# Designing a binder around Trp56 and the arginine ridge of a thiol:disulfide interchange protein

The target is a thiol:disulfide interchange protein from Flavobacteriales; the sequence shown may be one domain of it.

Target sequence: MKKLILGVALCVATMGFSQKTMPSMKLKSLQGKTFSLTDGFNEKDRFYIFSFWATWCVPCIEELESFNELKEDWASKLNYQIVPVSIDDSRGARRIKPLVNGKGWEYDPILLDSNQALKRKLGIANPPYLVIVKNGEVIKTLSGMEPGGAERLLQELSEMK

Starting binder, a minibinder of 87 residues: MEEIFEKLLEKFKELLKEFGDDIYAFNLLLNSVYDEFEERGLDKEEDYQKLFKLMEKFYSLLRKDPPKNIFKYIKEFLEEVLPILEN

Folding the sequences together gives this model.
């Protein structure tokens, strides 16, 4: 009897996020504008942190609050922008403005992925999820963060230059 | 009254069975709680703020001291939601 332990060694790597660039899609923002995911976020040497979230996702809200609390300290240390992307459906999207107002968030734009087409295109299963883009390239993805993780991410990015 | 409580509790059971994670099932249940608010016309900023505070309170407790009996915990959450829904 042959022992063929075929290492099922991990076609799992092929199930990970493999997108090298943001898709050529347009999304509307909460603020009423339409943004190209490529042309709207292409300032040279600026880190764009796309934060996938929803109003029902308490850990997502905590993550965005952490980034909000860090913005004053980090504005001079890193050239970056947090771009929240809501996966709330069209009905749930009406909850976004009350939440943003109550938190005092000034994120602009907040993009709406109401049909979840972007989420699916990127293979994102569950929020929270971060996609970090620089110079048109996806350089890092994260599926959730431990407490203090937002500042650790900004520190890591600042060291990349 | 009790009909809504049982509806939401059964929804949580379905979510927990489907996803197998207490915290994730609780987060997904919040969609159903939002739906109940909105069906009753509780869709103004102050109505949502009441719900947001409950969501944060119970999520914080769940994260800090995960209960052995998640259903007792969810029942306590729903018992705080119901008076808001009834007003």
């Amino acid at each position: 009897m042959k022992k063929l332990i075929l290492g099922v060694a991990l076609c799992v790597a092929t199930m990970g996020f493999s997108q090298k660039t943001m898709p050529s899609m347009k999304l509307k923002s909460l603020q009423g504008k339409t943004f190209s995911l490529t042309d709207g976020f292409n300032e040279k040497d600026r880190f764009y942190i796309f934060s996938f979230w929803a109003t029902w996702c308490v850990p997502c809200i905590e993550e965005l609050e952490s980034f909000n609390e860090l913005k004053e300290d980090w504005a001079s240390k890193l050239n970056y922008q947090i771009v929240p992307v809501s996966i709330d459906d069209s009905r749930g999207a009406r909850r976004i403005k009350p939440l943003v107002n109550g938190k005092g968030w000034e994120y602009d734009p907040i993009l709406l992925d109401s049909n979840q087409a972007l989420k699916r295109k990127l293979g994102i299963a569950n929020p929270p999820y971060l996609v970090i883009v620089k110079n048109g390239e996806v350089i890092k993805t994260l599926s959730g963060m431990e407490p203090g993780g937002a500042e650790r991410l900004l520190q890591e990015l600042s060291e990349m230059k | 009254m009790e009909e809504i409580f049982e509806k939401l509790l059964e929804k949580f059971k379905e979510l927990l069975k489907e996803f197998g994670d207490d915290i994730y099932a609780f987060n997904l249940l919040l969609n159903s709680v939002y739906d109940e608010f909105e069906e009753r016309g509780l869709d103004k900023e102050e109505d949502y703020q009441k719900l947001f505070k409950l969501m944060e309170k119970f999520y914080s407790l769940l994260r800090k001291d995960p209960p052995k009996n998640i259903f007792k915990y969810i029942k306590e959450f729903l018992e705080e939601v119901l008076p808001i829904l009834e007003n």

The structures and the verdicts on binding below are all computed, and no experiment stands behind them.

## Helix 3 along Pro98 and Leu99

The first candidate carries three substitutions in the binder: Asp43 to Glu, Glu45 to Tyr and Gln49 to Arg. In the starting design, Asp43, in the loop before helix 3, forms a salt bridge with target Arg94. Glu45 packs against target Pro98 and Asn101, and the Gln49 side chain hydrogen-bonds to the backbone of Pro98. Carrying all three, the binder is probably weaker than the parent, so the starting design stays in place. The model finds no reliable placement for the new side chains. One plausible factor is charge, since Arg49 brings a positive group towards a surface that already holds Arg94 and Arg95, but the three changes can't be separated.

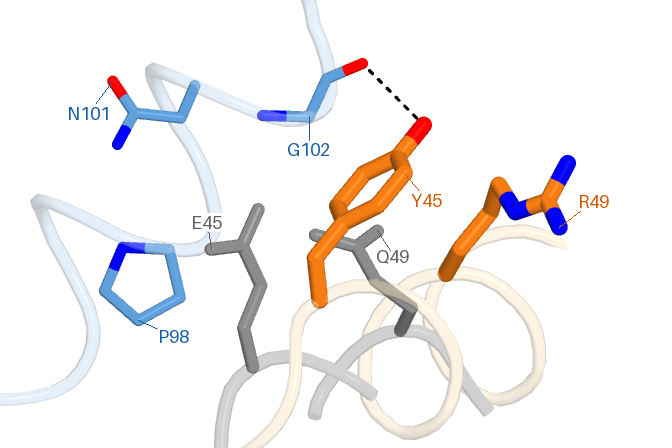
Glu45 to Tyr and Gln49 to Arg on the binder, with the old side chains in gray, the new ones in orange and target residues Pro98, Asn101 and Gly102 in blue. Each close-up shows one of several predicted models, with close polar atoms joined by dashes; the text follows the consensus of the predictions, so the two can differ.

The next candidate has a single substitution, Phe52 to Tyr. Phe52 lies on helix 3, where its ring packs on target Pro98 and Leu99. What this substitution does, basically, is reduce predicted binding, and the parent is unchanged. Tyr52 still touches Leu99 but loses Pro98. The added hydroxyl probably sits poorly in such a greasy contact.

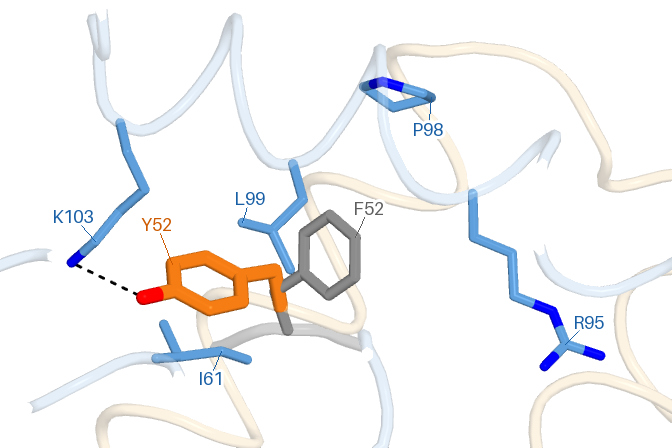
Phe52 to Tyr on the binder, near target residues Pro98, Leu99 and Lys103.

Further along helix 3, Arg63 to Asn is tried alone. Arg63 forms a salt bridge with target Glu62. For the binder in complex with the target, this is predicted to be an affinity-reducing change, and Arg63 is kept. The whole binder settles differently on the target, and Asn63 now rests against Lys103. Asparagine has no charge to offer Glu62, which likely contributes to the loss.

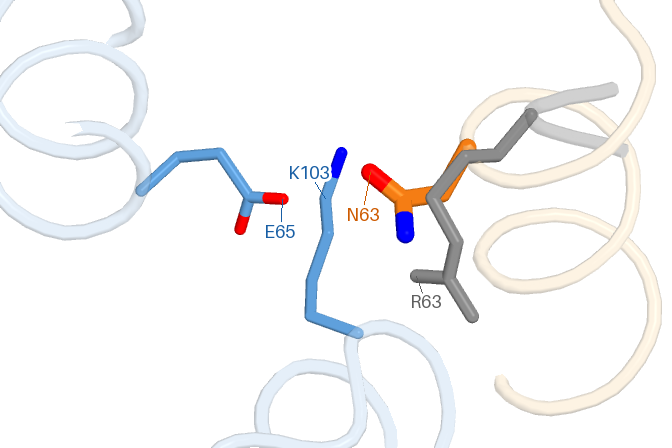
Arg63 to Asn, with the old binder laid onto the new pose and target residues Glu65 and Lys103 drawn.

## Helix 2 over Trp56, and the loop that follows

Attention moves to helix 2 with Leu28 to Gln, Asn31 to Tyr and Tyr34 to Arg. All three parent residues pack on target Trp56. Asn31 also hydrogen-bonds to target Arg95, while Tyr34 touches Thr55 and Arg95 and its side chain hydrogen-bonds to the backbone of Thr55. The predicted effect of the trio on binding is strongly detrimental, and none of it is carried forward. No trustworthy set of new contacts emerges. Arg34 would place a positive charge where the parent's tyrosine meets Arg95, a likely source of repulsion, though the share of each substitution is unknown.

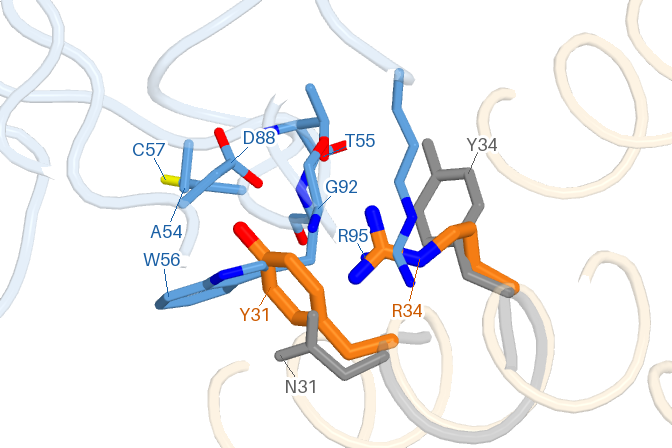
Asn31 to Tyr and Tyr34 to Arg, laid onto the earlier design's pose, near target residues Thr55, Trp56 and Arg95.

In the loop between helices 2 and 3, Lys44 to Ser is tested by itself. Lys44 has no lasting contact with the target, but it sits next to Asp43, the partner of target Arg94. Carrying Ser44, the binder is probably stronger than the parent, and this version becomes the new parent. Ser44 doesn't touch the target either, so the contacts don't explain the gain. Removing a positive charge close to an arginine-rich surface may help.

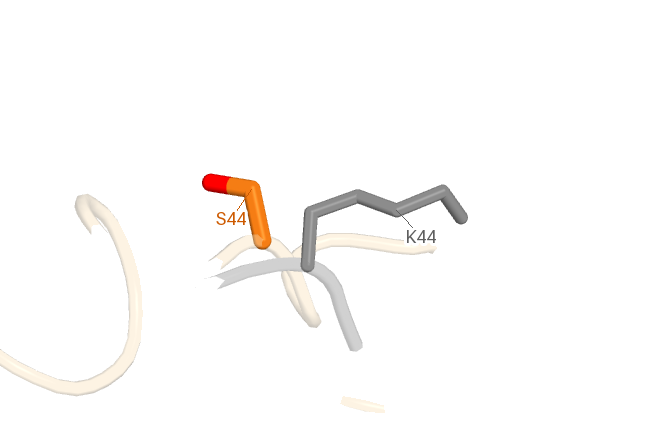
Lys44 to Ser in the binder's loop, with no target residue close enough to be drawn.

## Both helices around Trp56, Val58 and Pro59

The following candidate combines Leu28 to Ile, Glu56 to Asn and Tyr59 to Glu. Leu28 packs on target Trp56, Glu56 forms a salt bridge with target Lys103, and Tyr59 covers target Val58, Pro59 and Glu62. What this combination does, basically, is sharply reduce predicted binding, so the Ser44 parent stands. The new side chains have no dependable placement. Glu59 would swap an aromatic ring for a negative charge near Glu62, a probable penalty, but it isn't tested alone.

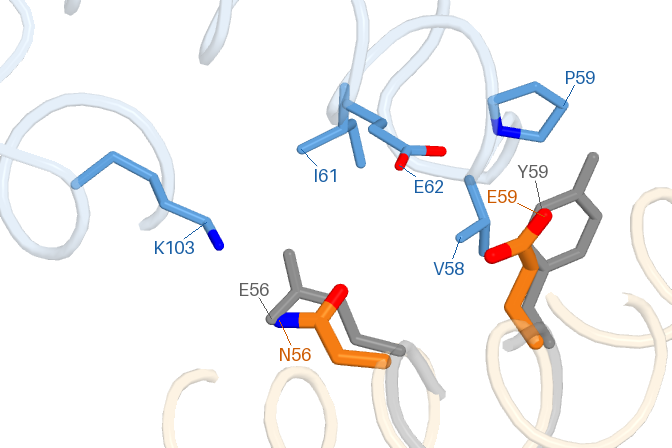
Glu56 to Asn and Tyr59 to Glu on helix 3, near target residues Val58, Pro59, Glu62 and Lys103.

Another triple reaches across both helices: Tyr34 to Leu, Glu38 to Lys and Tyr59 to Ala. Tyr34 and Tyr59 make the contacts already described, and Glu38 forms a salt bridge with target Arg95. For the binder in complex with the target, this is predicted to be a strongly affinity-reducing change, and the parent is retained. Again the modelled interface is too uncertain to read. Lys38 would set like charge against Arg95, while Ala59 gives up most of the tyrosine's bulk; either could matter.

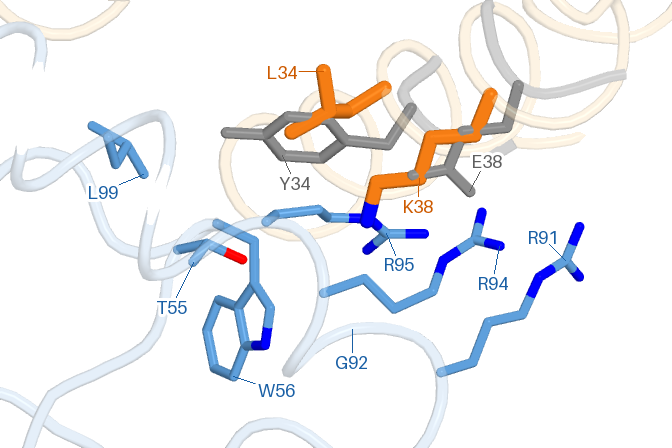
Tyr34 to Leu and Glu38 to Lys, laid onto the earlier design's pose, near target residues Thr55, Trp56, Arg91 and Arg95.

Phe26 to His comes next, alone. Phe26 is on helix 2 but has no steady contact with the target. The predicted effect on binding is detrimental, and phenylalanine stays. His26 makes no target contact of its own, yet the surroundings shift: Tyr24 loses its hydrogen bond to target Asn126, Leu30 leaves Trp56 and Tyr59 leaves Glu62, while Met55 gains Trp56. A more polar ring may disturb how the helix is held, an indirect effect.

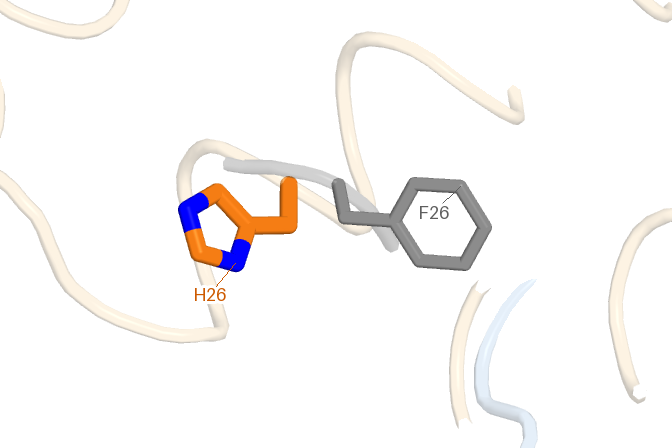
Phe26 to His on helix 2, with no target residue close enough to be drawn.

Helix 3 is then changed at three places: Glu45 to His, Glu56 to Trp and Tyr59 to Met. In the parent these residues meet Pro98 and Asn101, Lys103, and the Val58–Pro59–Glu62 patch respectively. Carrying the three together, the binder is probably much weaker than the parent, which remains as it was. No firm contacts can be assigned to the new residues. Trp56 on the binder lacks the charge that pairs with Lys103, a likely cost, though not one that can be isolated here.

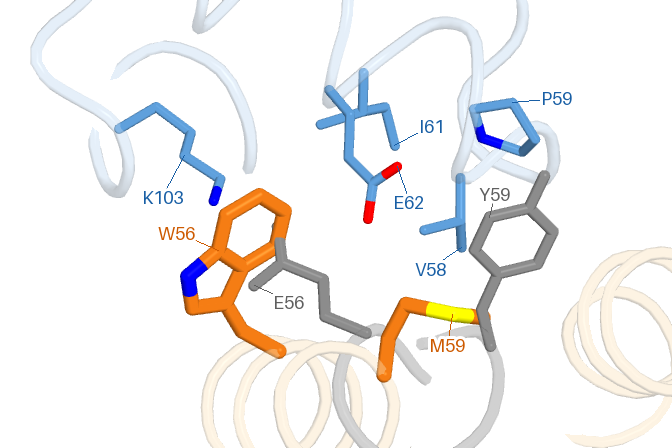
Glu56 to Trp and Tyr59 to Met on the binder, near target residues Val58, Pro59, Glu62 and Lys103.

## The acidic stretch facing Arg91 and Arg95

Helix 2 now receives Tyr34 to Phe, Glu38 to Asp and Glu39 to Asp. Tyr34 packs on Thr55, Trp56 and Arg95 and bonds to the Thr55 backbone, Glu38 pairs with Arg95, and Glu39 only grazes Arg91. What these substitutions do, basically, is boost predicted binding, and all three join Ser44 in the new parent. Phe34 keeps Trp56 and Arg95 but gives up Thr55. Asp38 still pairs with Arg95 and also packs on Arg91, despite lying near the like-charged Asp89 of the target. Asp39 gains a salt bridge with Arg91, which may be part of the benefit. Nearby, Asn27 reaches Pro59, Asn31 exchanges its bond to Arg95 for one to Trp56, and Asp35 loses Arg95 and comes close to Asp89.

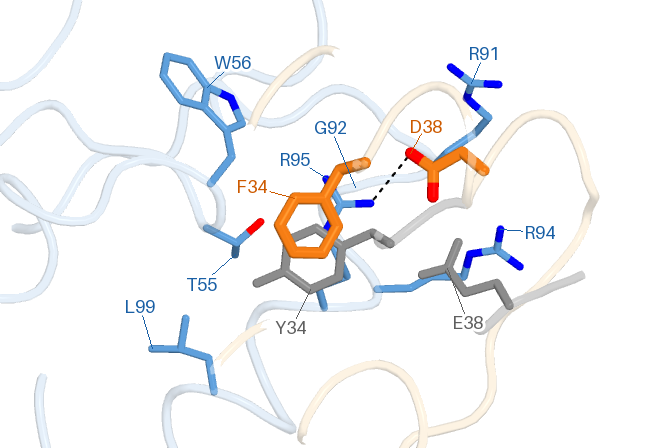
Tyr34 to Phe and Glu38 to Asp on helix 2, near target residues Thr55, Trp56, Arg91 and Arg95.

Gln49 to Asn is examined on its own. The Gln49 side chain hydrogen-bonds to the backbone of Pro98. For the binder in complex with the target, this is predicted to be an affinity-neutral change, and Gln49 is kept. Asn49, one carbon shorter, makes only marginal contact with Pro98 and loses the hydrogen bond. Phe52 gains Thr55, which may offset that loss.

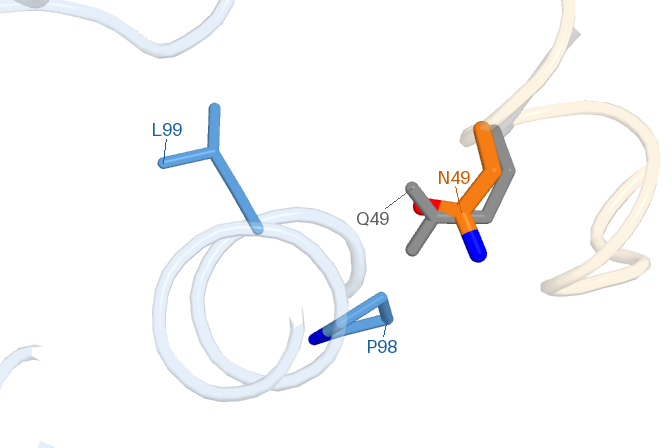
Gln49 to Asn on helix 3, near target residues Pro98 and Leu99.

A further candidate joins Asp39 to Ser, Glu45 to Leu and Tyr59 to Leu. Asp39 forms the salt bridge with Arg91, Glu45 packs on Pro98, and Tyr59 packs on Val58 and Pro59. The predicted effect on binding is strongly detrimental, and the parent is untouched. Leu45 and Leu59 hold the same target neighbors, but Ser39 barely reaches Arg91. Tyr48 loses Pro98 and Gln49 its bond there, while Phe52 trades Leu99 for Val58 and Ile61. Loss of the negative charge at 39 is a reasonable suspect, not a proven one.

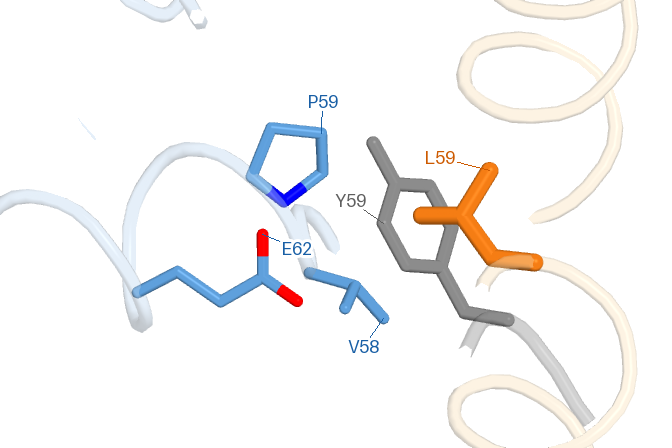
Tyr59 to Leu on helix 3, near target residues Val58, Pro59 and Glu62.

## Positions behind the interface, and Trp56 again

Leu82 to Ile lies on helix 4, with no steady contact to the target. Carrying it, the binder is probably weaker than the parent, and Leu82 stays. Ile82 makes no contact either. The only listed shift is that Asp38 moves away from Asp89, which should relieve repulsion, so the contacts don't explain the result.

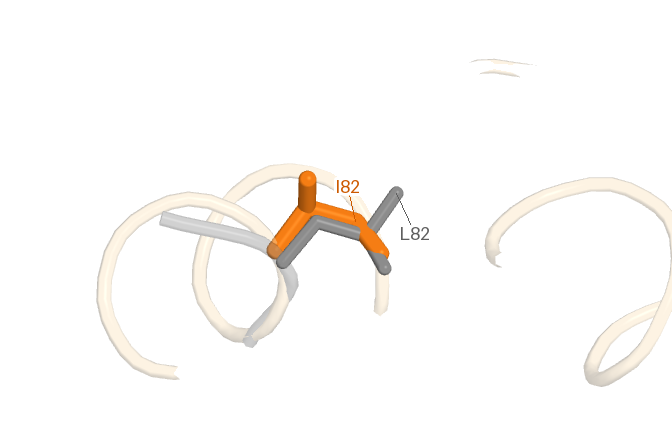
Leu82 to Ile on helix 4, with no target residue close enough to be drawn.

Asn31 to Phe returns to helix 2. Asn31 both packs on Trp56 and hydrogen-bonds to it. What the substitution does, basically, is reduce predicted binding, and asparagine is retained. Phe31 still packs on Trp56, but Leu28 and Leu30 lose that residue and Asn27 loses Pro59. New contacts do appear: Asp38 pairs with Arg91, Glu45 bonds to Asn101 and Phe52 touches Thr55. The larger ring probably crowds out its neighbors.

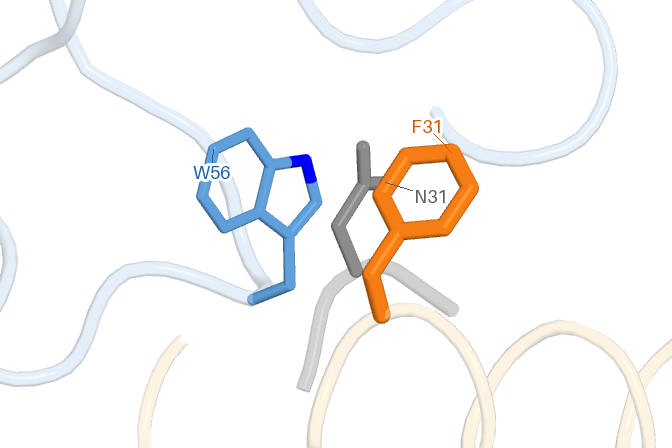
Asn31 to Phe on helix 2, near target residue Trp56.

The next candidate groups Glu45 to Asp with Leu51 to Met and Tyr73 to Phe. Glu45 packs on Pro98; Leu51 on helix 3 and Tyr73 on helix 4 have no steady target contact. For the binder in complex with the target, this is predicted to be an affinity-enhancing change, and all three are carried forward. Asp45 keeps Pro98, Met51 and Phe73 stay clear of the target, and Asp38 adds a salt bridge with Arg91. That extra pairing may contribute, but the source of the gain can't be assigned to one substitution.

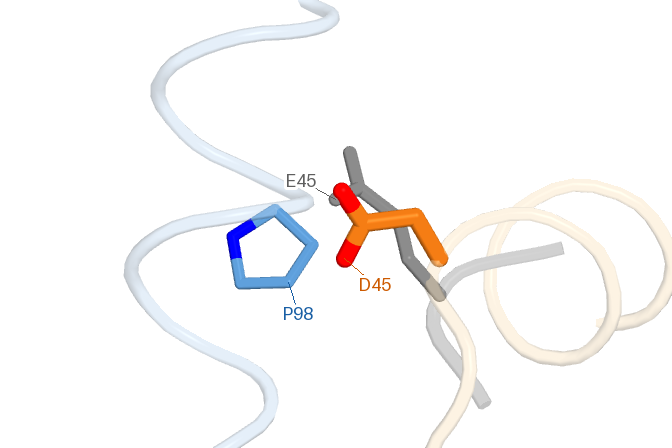
Glu45 to Asp on helix 3, near target residue Pro98.

Last come Ile4 to Leu, Leu62 to Ile and Glu80 to Asp, on helices 1, 3 and 4. None of the parent residues steadily touches the target. The predicted effect on binding is neutral, and the parent is kept. The new residues make no target contact, and the one listed change is that Asn27 no longer packs on Cys57. Similar side chains away from the interface plausibly cost little here.

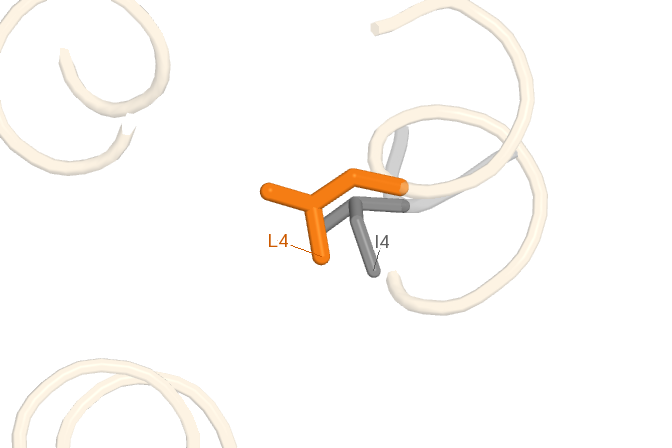
Ile4 to Leu on helix 1, with no target residue close enough to be drawn.

The overall best is therefore the parent carrying Tyr34 to Phe, Glu38 to Asp, Glu39 to Asp, Lys44 to Ser, Glu45 to Asp, Leu51 to Met and Tyr73 to Phe. It is predicted to bind far better than the starting design.

Final binder sequence: MEEIFEKLLEKFKELLKEFGDDIYAFNLLLNSVFDEFDDRGLDSDEDYQKMFKLMEKFYSLLRKDPPKNIFKFIKEFLEEVLPILEN

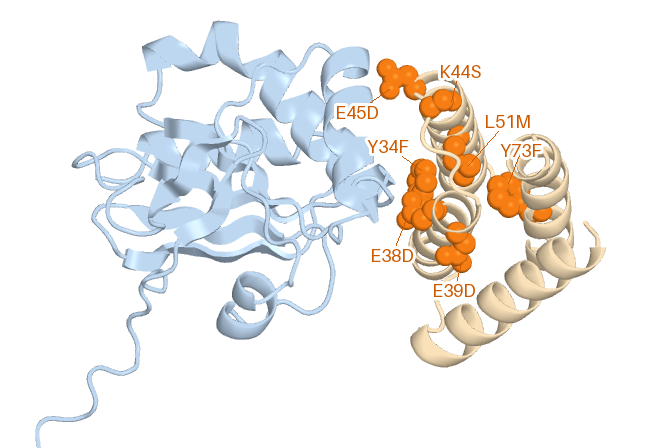
The whole final complex, with the target in pale blue, the binder in pale orange and the side chains that differ from the start as orange spheres.

## What this target wants from a binder

The predictions favor a helix 2 that lays compact, mostly greasy residues over target Trp56. Leu28 and Leu30 serve there, with an aromatic at 34; phenylalanine is accepted in a winning combination, while leucine and arginine appear only in losing ones. Asparagine suits 31, where phenylalanine alone does worse.

Beside that patch, Arg91, Arg94 and Arg95 call for acids. Aspartates at 38, 39 and 43 supply them in the final model. Lysine at 38 and serine at 39 both occur in much weaker groups, and removing the lysine at 44 helps by itself.

On helix 3, the predictions favor phenylalanine at 52 against Leu99, arginine at 63 for Glu62, and probably glutamate at 56 for Lys103. Tyrosine at 59 looks valuable over Val58 and Pro59: glutamate, alanine, methionine and leucine all accompany large losses, though never alone. Position 49 tolerates asparagine, and 45 accepts aspartate in a winning group.

Avoid positive charge facing the arginines, and a polar hydroxyl at 52. Treat residues behind the interface with care too: Phe26 and Leu82 never steadily touch the target, yet changing either is predicted to weaken binding.